Interviewer: How does a nanobody grip a surface where hydrophobic side chains lie among charges and exposed backbone groups that water already satisfies? That is the problem posed by this site on a group I intron endonuclease from Kurthia.

The target sequence is: MDHRKELKEQYKEIKIEAGIYTITNTQSGDVYVGELNNLKRLNGIQFQLKTNTHNIKKLQADWNELGEGGFKFEVIEVIKQPETGYFDMKKELEKRQLHWIEQLSPAYNA

The starting nanobody is: QVQLVETGGGLVQPGGSLRLSCTASGFNVRFKGMNWVRQAPGKGLEWLSGISPLVGRTSYADSVKGRFTISRDNAKNTLYLQMNSLQPDDTAVYFCARSPRSGLSRNLRRFGYWGQGTQVTVSS

Computed backbone of the complex, before any changes:
Amino acid sequence: MDHRKELKEQYKEIKIEAGIYTITNTQSGDVYVGELNNLKRLNGIQFQLKTNTHNIKKLQADWNELGEGGFKFEVIEVIKQPETGYFDMKKELEKRQLHWIEQLSPAYNA
Amino acid sequence: QVQLVETGGGLVQPGGSLRLSCTASGFNVRFKGMNWVRQAPGKGLEWLSGISPLVGRTSYADSVKGRFTISRDNAKNTLYLQMNSLQPDDTAVYFCARSPRSGLSRNLRRFGYWGQGTQVTVSS
């Protein structure tokens, strides 16, 4: 019973998780703070950096010099969404990103 | 109100060890670059070590590399400096200070928040 219930819990509805992430240059300690309405798309951000198409010029330049191994990606907050009712994810992401920018004073967001 | 308070200084014999603490209030040390700086008698300020936010990348001045270790305890909101193999020319007032931005910075003129300092004296 408990084992089958645990397996069924693994197959519960897959939720799209929105949140705030950081990219940290492990050599300088410089940080970038970003947001995504689907955190599974972090691989897309990495692809932009690998293909020289990321819009933060200083971050892209440092990536080109140091390579992928010089950076750490981290999810710093997953946005909590109410079970019911209207919820403006875009506004919440903006609010939380500004909060983390204030807390971290990230060099790449300057 | 941002505040930094250093403790742990004192008198130690050459070759000895001390651990300094810097307790922060008004912010979380995990999210700011933190530094140790010292001022020897009659000398200017000397940056010693820094730790970056989040990943905690550390950096050291050549004068202390291998002998000093910076660390932090995020649960206690406290920065540490473990000092080993102390010599008389390590005698100084030791300060902790907060960097203005993420990343490692040695630009002392831009550090915006400083503790009061703690005296370390290395003498026989």
């Amino acid at each position: 019973m408990d084992h089958r219930k645990e397996l069924k819990e693994q197959y519960k509805e897959i939720k799209i998780e929105a949140g705030i992430y950081t990219i940290t240059n492990t050599q300088s300690g410089d940080v970038y703070v970003g947001e995504l309405n689907n955190l599974k798309r972090l691989n897309g951000i990495q692809f932009q950096l690998k293909t020289n198409t990321h819009n933060i010029k200083k971050l892209q330049a440092d990536w080109n010099e140091l390579g992928e191994g010089g950076f750490k990606f981290e999810v710093i907050e997953v946005i909590k969404q109410p079970e019911t009712g209207y919820f403006d994810m875009k506004k919440e992401l903006e609010k939380r990103q500004l909060h983390w920018i204030e807390q971290l004073s990230p060099a790449y967001n300057a | 109100q941002v505040q930094l308070v250093e403790t742990g200084g004192g008198l130690v014999q050459p070759g000895g060890s001390l651990r300094l603490s810097c307790t922060a209030s008004g912010f979380n040390v995990r999210f700011k670059g933190m530094n140790w700086v010292r001022q020897a008698p009659g000398k200017g300020l000397e940056w010693l070590s820094g730790i970056s936010p989040l990943v905690g990348r550390t950096s050291y001045a050549d004068s202390v590399k291998g002998r000093f270790t910076i660390s932090r305890d995020n649960a206690k909101n406290t920065l540490y400096l473990q000092m080993n193999s102390l010599q008389p020319d390590d005698t100084a007032v030791y300060f902790c200070a907060r960097s203005p931005r993420s990343g490692l910075s040695r630009n002392l003129r831009r550090f915006g928040y400083w503790g009061q300092g703690t005296q370390v004296t290395v003498s026989s």

Designer: All structures and binding effects here are computational predictions, with no experimental measurements behind them. Residues are numbered sequentially along each chain, not by an antibody scheme. Each mutant is compared with the working design, the best so far.

Interviewer: What does S102R do in the binder's CDR3?

Designer: Predicted binding is reduced. The serine rests against target V31 and hydrogen-bonds to the target backbone at V31, S105 and A107. The mutant has no reliable pose, perhaps because arginine is too long for that space.

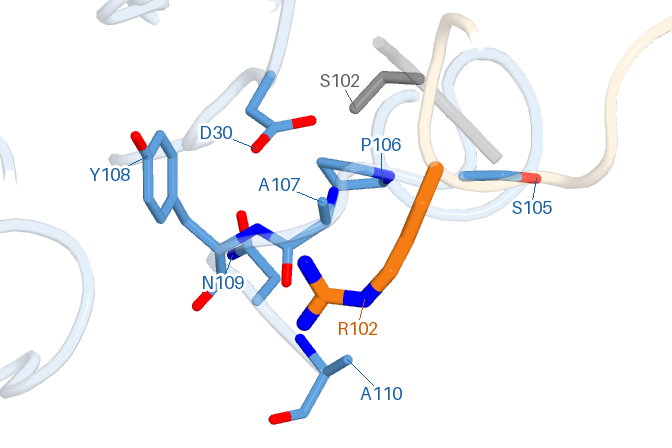
S102R overlaid on the earlier pose, with the old side chain gray, the new one orange and target residues, including D30, S105 and A107, blue. In every panel, a dashed line is a polar contact in that particular model; only those that persist from model to model count as bonds in the text.

Interviewer: And V55G, in CDR2?

Designer: It is predicted to be strongly deleterious. Valine lies against target T24 and K72. Glycine has no side chain to cover them, which may be why the binder cannot be placed with confidence.

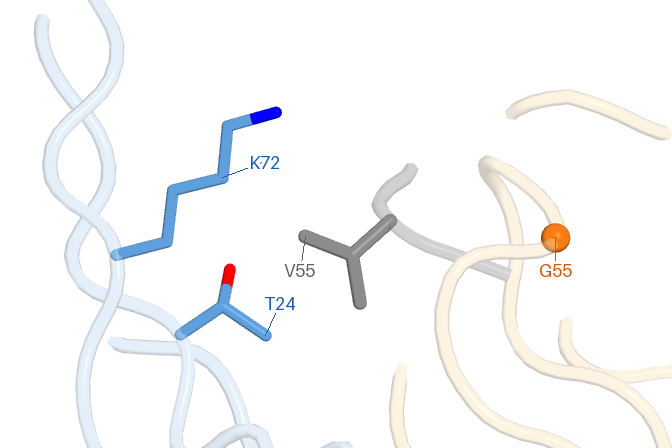
V55G overlaid on the earlier pose, with target T24 and K72.

Interviewer: What about S102I?

Designer: The predicted effect is negative, and no dependable pose emerges. Isoleucine adds branched bulk and lacks serine's hydroxyl, probably a poor match for the target's polar backbone.

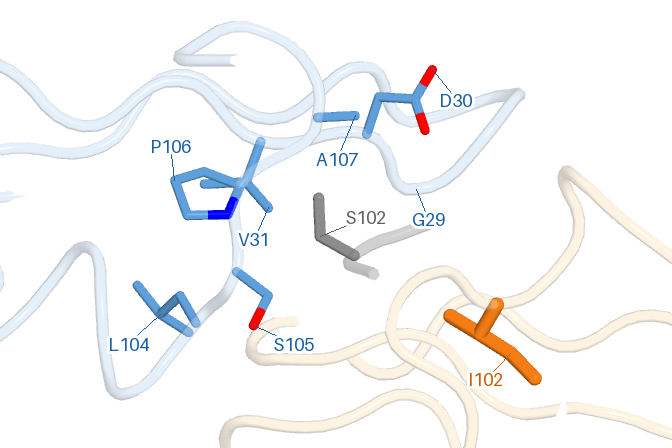
S102I overlaid on the earlier pose, near target V31, S105 and A107.

Interviewer: Next door, how does G103S fare?

Designer: Predicted binding is essentially unchanged. Glycine's backbone hydrogen bond to target G29 goes, and serine finds no lasting partner. Binder S102 also loses its contacts with target V31 and S105. The contacts don't explain why this costs so little, and glycine stays.

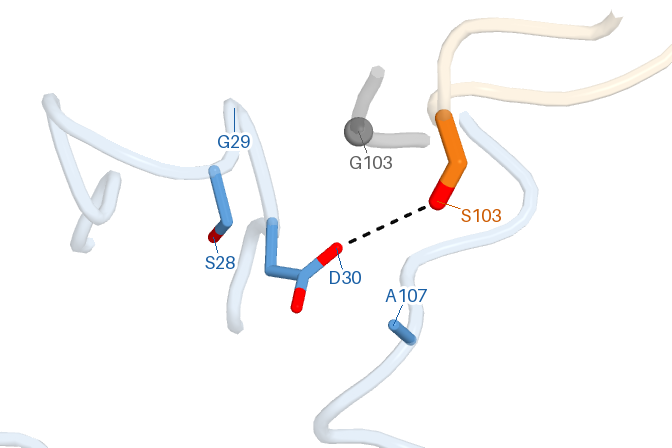
G103S beside target S28, G29 and D30.

Interviewer: What happens with R57D in CDR2?

Designer: Predicted binding is sharply reduced. Arginine leans on target T26, whereas the aspartate mutant has no trustworthy pose. A short, negatively charged side chain may be costly to pull out of water here.

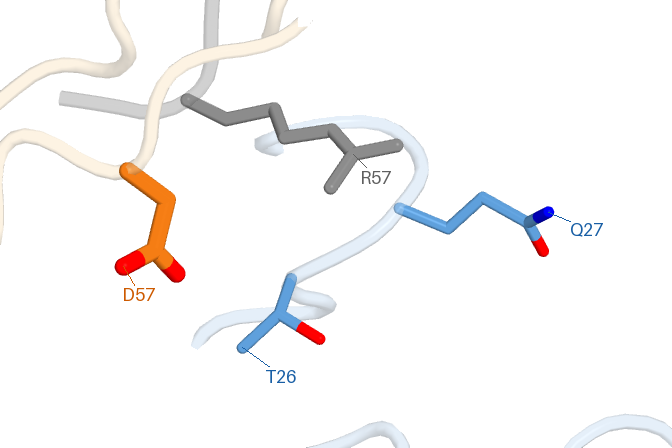
R57D with target T26 and Q27.

Interviewer: And S52D, in the same loop?

Designer: That replacement is predicted to be neutral and isn't kept. Either residue only grazes target G29. Binder R57 gains packing and a hydrogen bond at target S28, while binder S102 lets go of target V31 and S105, so the changes may cancel.

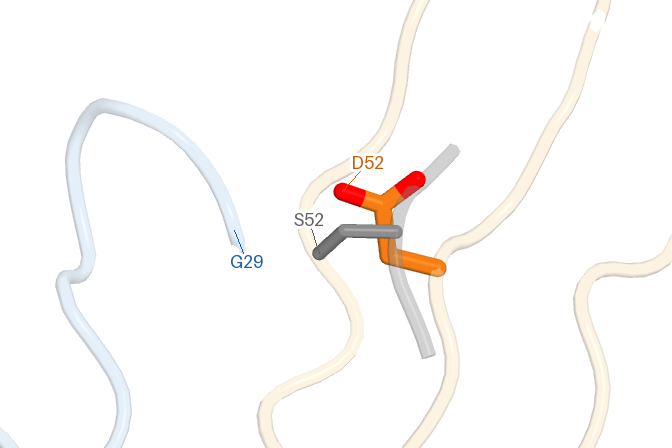
S52D next to target G29.

Interviewer: In CDR1, what comes of K32R?

Designer: The predicted effect is strongly negative. Lysine hydrogen-bonds to the backbone of target E102 and Q103, and with arginine the pose becomes uncertain. The charge is the same, so lysine's compact ammonium tip probably fits where a broad guanidinium group cannot.

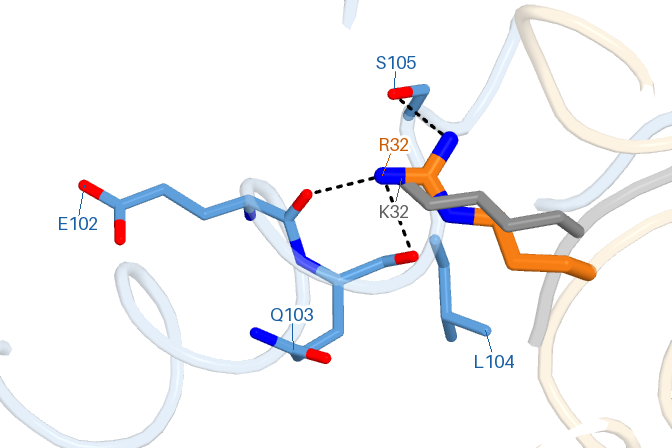
K32R with target E102, Q103, L104 and S105.

Interviewer: How about S102H?

Designer: It is predicted to be deleterious. Serine's hydrogen-bonded arrangement gives way to an unsettled pose. Histidine can form hydrogen bonds too, but its ring likely needs more room.

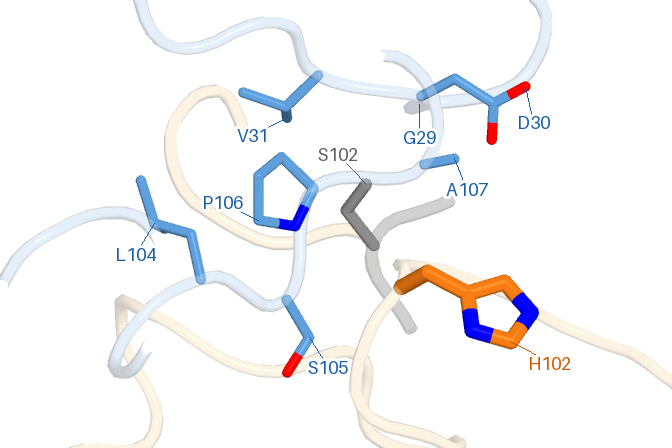
S102H overlaid on the earlier pose, near target V31, S105 and A107.

Interviewer: What does S52Y do?

Designer: Predicted binding is reduced. Serine just brushes target G29, and the tyrosine mutant has no convincing placement. Since aspartate is tolerated, the aromatic ring's size is a plausible cause.

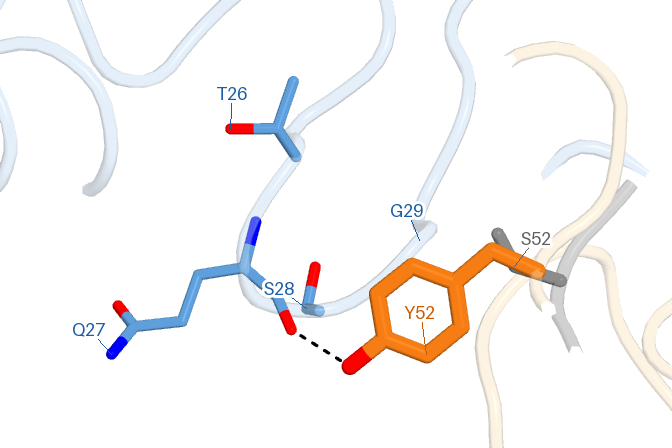
S52Y beside target T26, Q27, S28 and G29.

Interviewer: And P100L, in CDR3?

Designer: It is predicted to be strongly beneficial, and this mutant becomes the working design. Proline scarcely reaches target S105, but leucine's backbone hydrogen-bonds to it. Binder K32 also gains a hydrogen bond to that serine, and binder F31 now packs against target Q103. Proline lacks a backbone NH and restricts loop shape, so the benefit may owe more to removing it than to leucine's side chain.

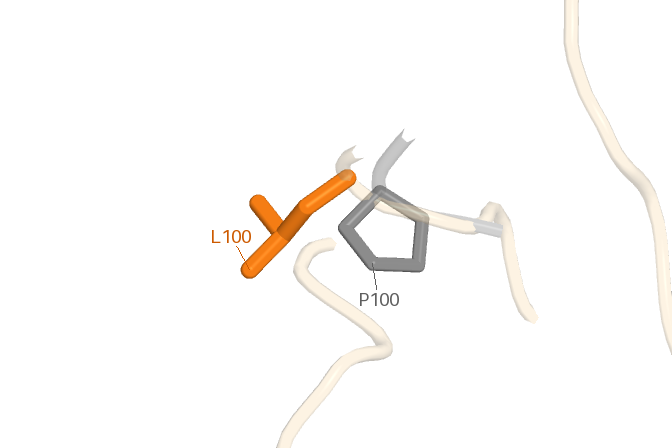
Close-up of P100L in the binder.

Interviewer: With L100 in place, what about N107D?

Designer: Predicted binding is about the same. Neither residue keeps contact with the target, so the new charge presumably stays in water. Asparagine is retained.

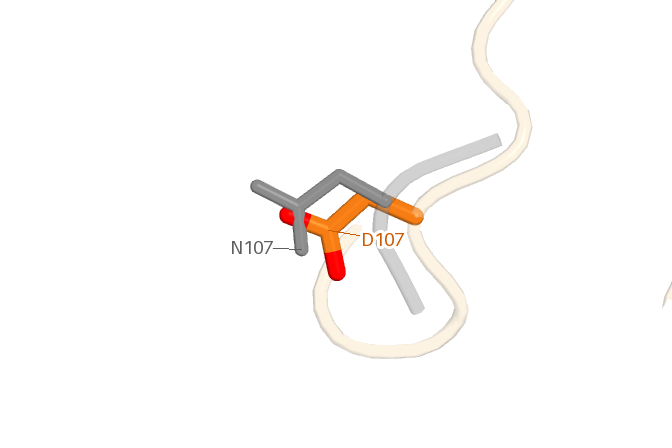
Close-up of N107D in the binder.

Interviewer: How does S102A compare?

Designer: The predicted effect is negative. Alanine still touches target V31, but serine's hydrogen bonds give way to a backbone bond with target L104. Binder K32 loses its bonds to target E102 and S105, and binder F31 leaves target Q103. New contacts, from binder R57 to target Q27 and binder R101 to target S105, apparently don't compensate. This suggests that the hydroxyl matters as well as small size.

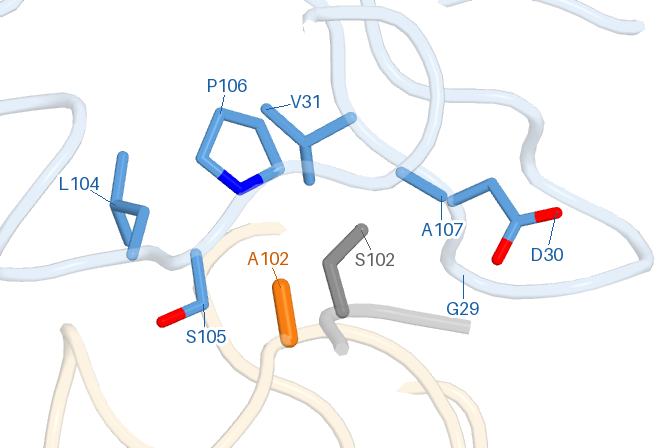
S102A among target V31, L104, S105 and A107.

Interviewer: And S102I, now on this working design?

Designer: Predicted binding is greatly reduced. Serine's bonds to the target backbone are again exchanged for an unreliable pose, so L100 doesn't seem to make isoleucine any easier to accommodate.

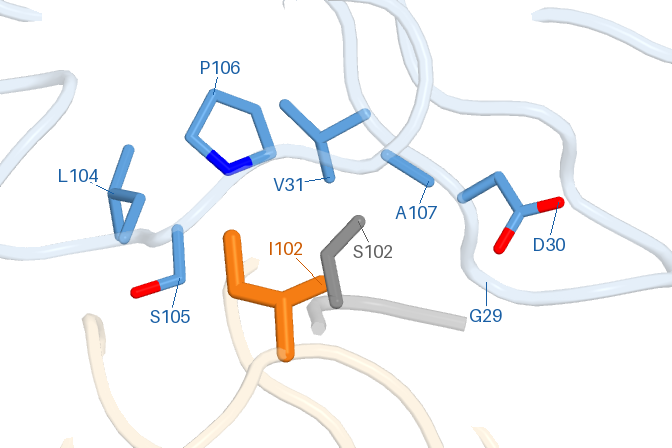
S102I with target V31, S105 and A107.

Interviewer: What of R101T?

Designer: It is predicted to be neutral, and arginine stays. Arginine skims target S105, P106, A107 and A110, while threonine skims only S105, and binder L104 loses some packing against target S28. These contacts appear to contribute little.

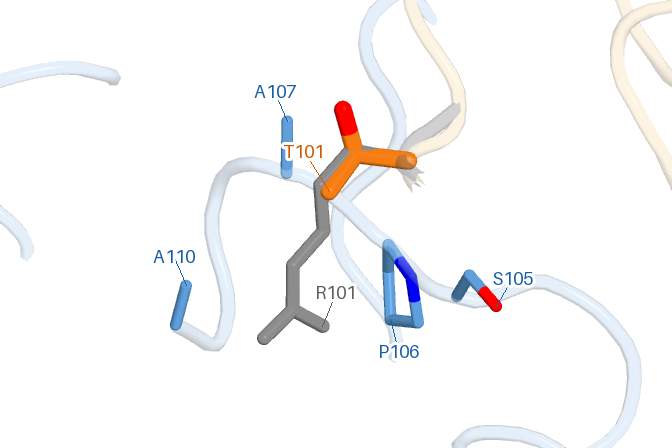
R101T near target S105, P106, A107 and A110.

Interviewer: Back in CDR1, what does R30L do?

Designer: Predicted binding is improved, so L30 joins the working design. Arginine forms a salt bridge with target E74, whereas leucine has no persistent contact, so the contacts don't explain the gain. In general, an exposed salt bridge can be worth little, because both charges are already well hydrated when apart.

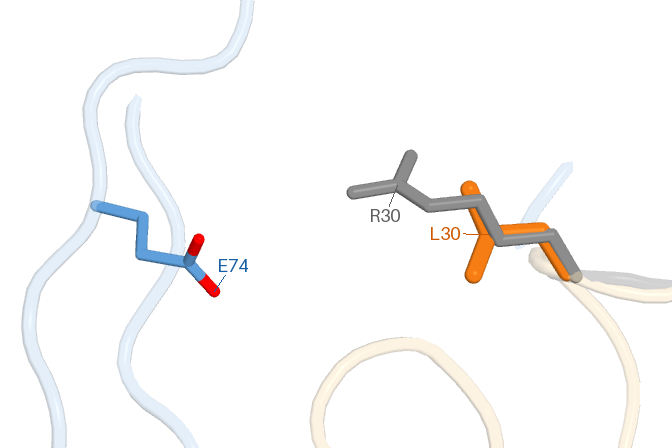
R30L with target E74.

Interviewer: How does G103A fare?

Designer: The predicted effect is strongly negative. In this working design, glycine lightly touches target S28, G29 and D30, and alanine leaves the pose in doubt. Serine is tolerated in the starting design, so size alone is no explanation. The loop may be more constrained in the present one.

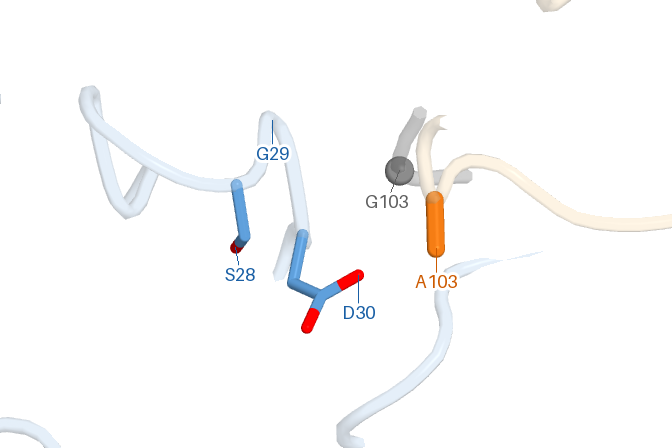
G103A beside target S28, G29 and D30.

Interviewer: And R57T?

Designer: This replacement is predicted to be beneficial and is carried forward. Arginine at this stage lies against target Q27 and hydrogen-bonds to it. Threonine instead bonds to the backbone of target T26, and binder S52 settles against target G29. A short, neutral polar group may let CDR2 sit closer without the penalty of aspartate's charge.

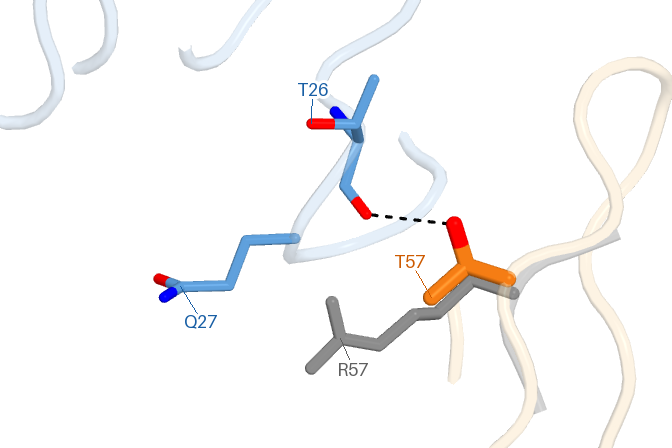
R57T with target T26 and Q27.

Interviewer: What happens with R101H?

Designer: Predicted binding is reduced. Arginine grazes target S105, P106 and A110, and histidine grazes S105, A107 and A110. So small a shift doesn't account for the result.

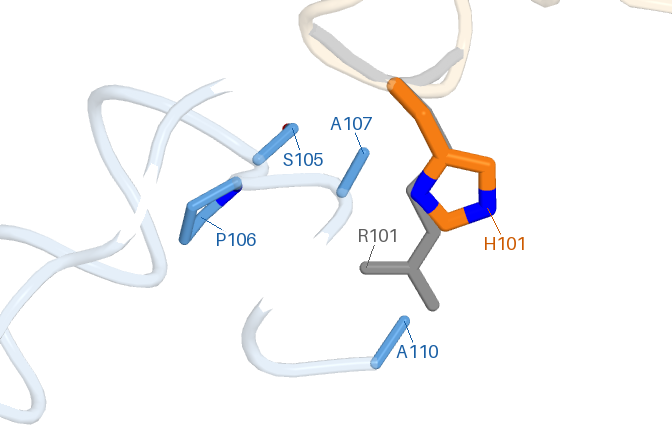
R101H near target S105, P106, A107 and A110.

Interviewer: And L54H, in CDR2?

Designer: It is predicted to be severely deleterious. Leucine nestles against target T22 and L104, and the mutant has no well-defined pose. A rigid, polar ring probably suits this largely nonpolar patch poorly.

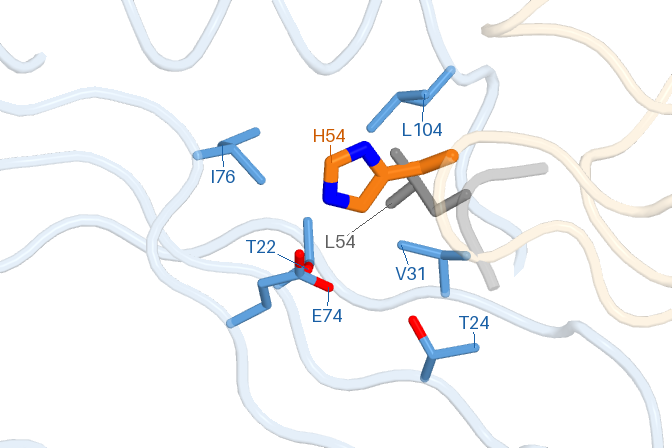
L54H among target T22, V31, I76 and L104.

Interviewer: Which design comes out best overall?

Designer: The one carrying R30L, R57T and P100L. Its predicted binding is greatly improved over the start, and its interface is modelled with confidence.

Its sequence is: QVQLVETGGGLVQPGGSLRLSCTASGFNVLFKGMNWVRQAPGKGLEWLSGISPLVGTTSYADSVKGRFTISRDNAKNTLYLQMNSLQPDDTAVYFCARSLRSGLSRNLRRFGYWGQGTQVTVSS

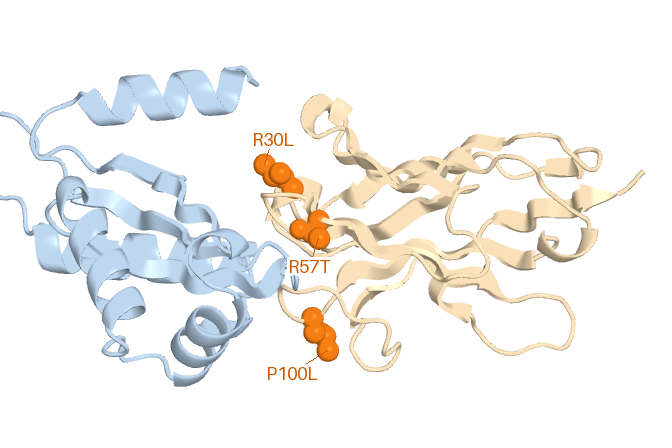
The whole final complex, with the target pale blue, the binder pale orange and side chains that differ from the start as orange spheres.

Interviewer: So what does this target want from a binder?

Designer: The predictions favor nonpolar packing alongside closely fitted hydrogen bonds to the target's backbone. For packing, binder F31 covers target W100, Q103 and L104, binder L54 meets target T22 and L104, and binder V55 meets target T24 and K72.

For hydrogen bonding, they favor lysine at binder position 32, threonine at 57 and serine at 102, where every alternative tried is predicted to be deleterious. CDR3's own backbone takes part too, with binder L100 bonding to target S105 and binder L104 to target S28. At binder position 30, leucine is preferred to a salt-bridging arginine.

On the binder, the predictions argue against arginine at 32, tyrosine at 52, histidine at 54 or 101, glycine at 55, aspartate at 57, proline at 100 and alanine at 103. Where the target offers its backbone, they favor side chains whose size and hydrogen-bonding groups both match it.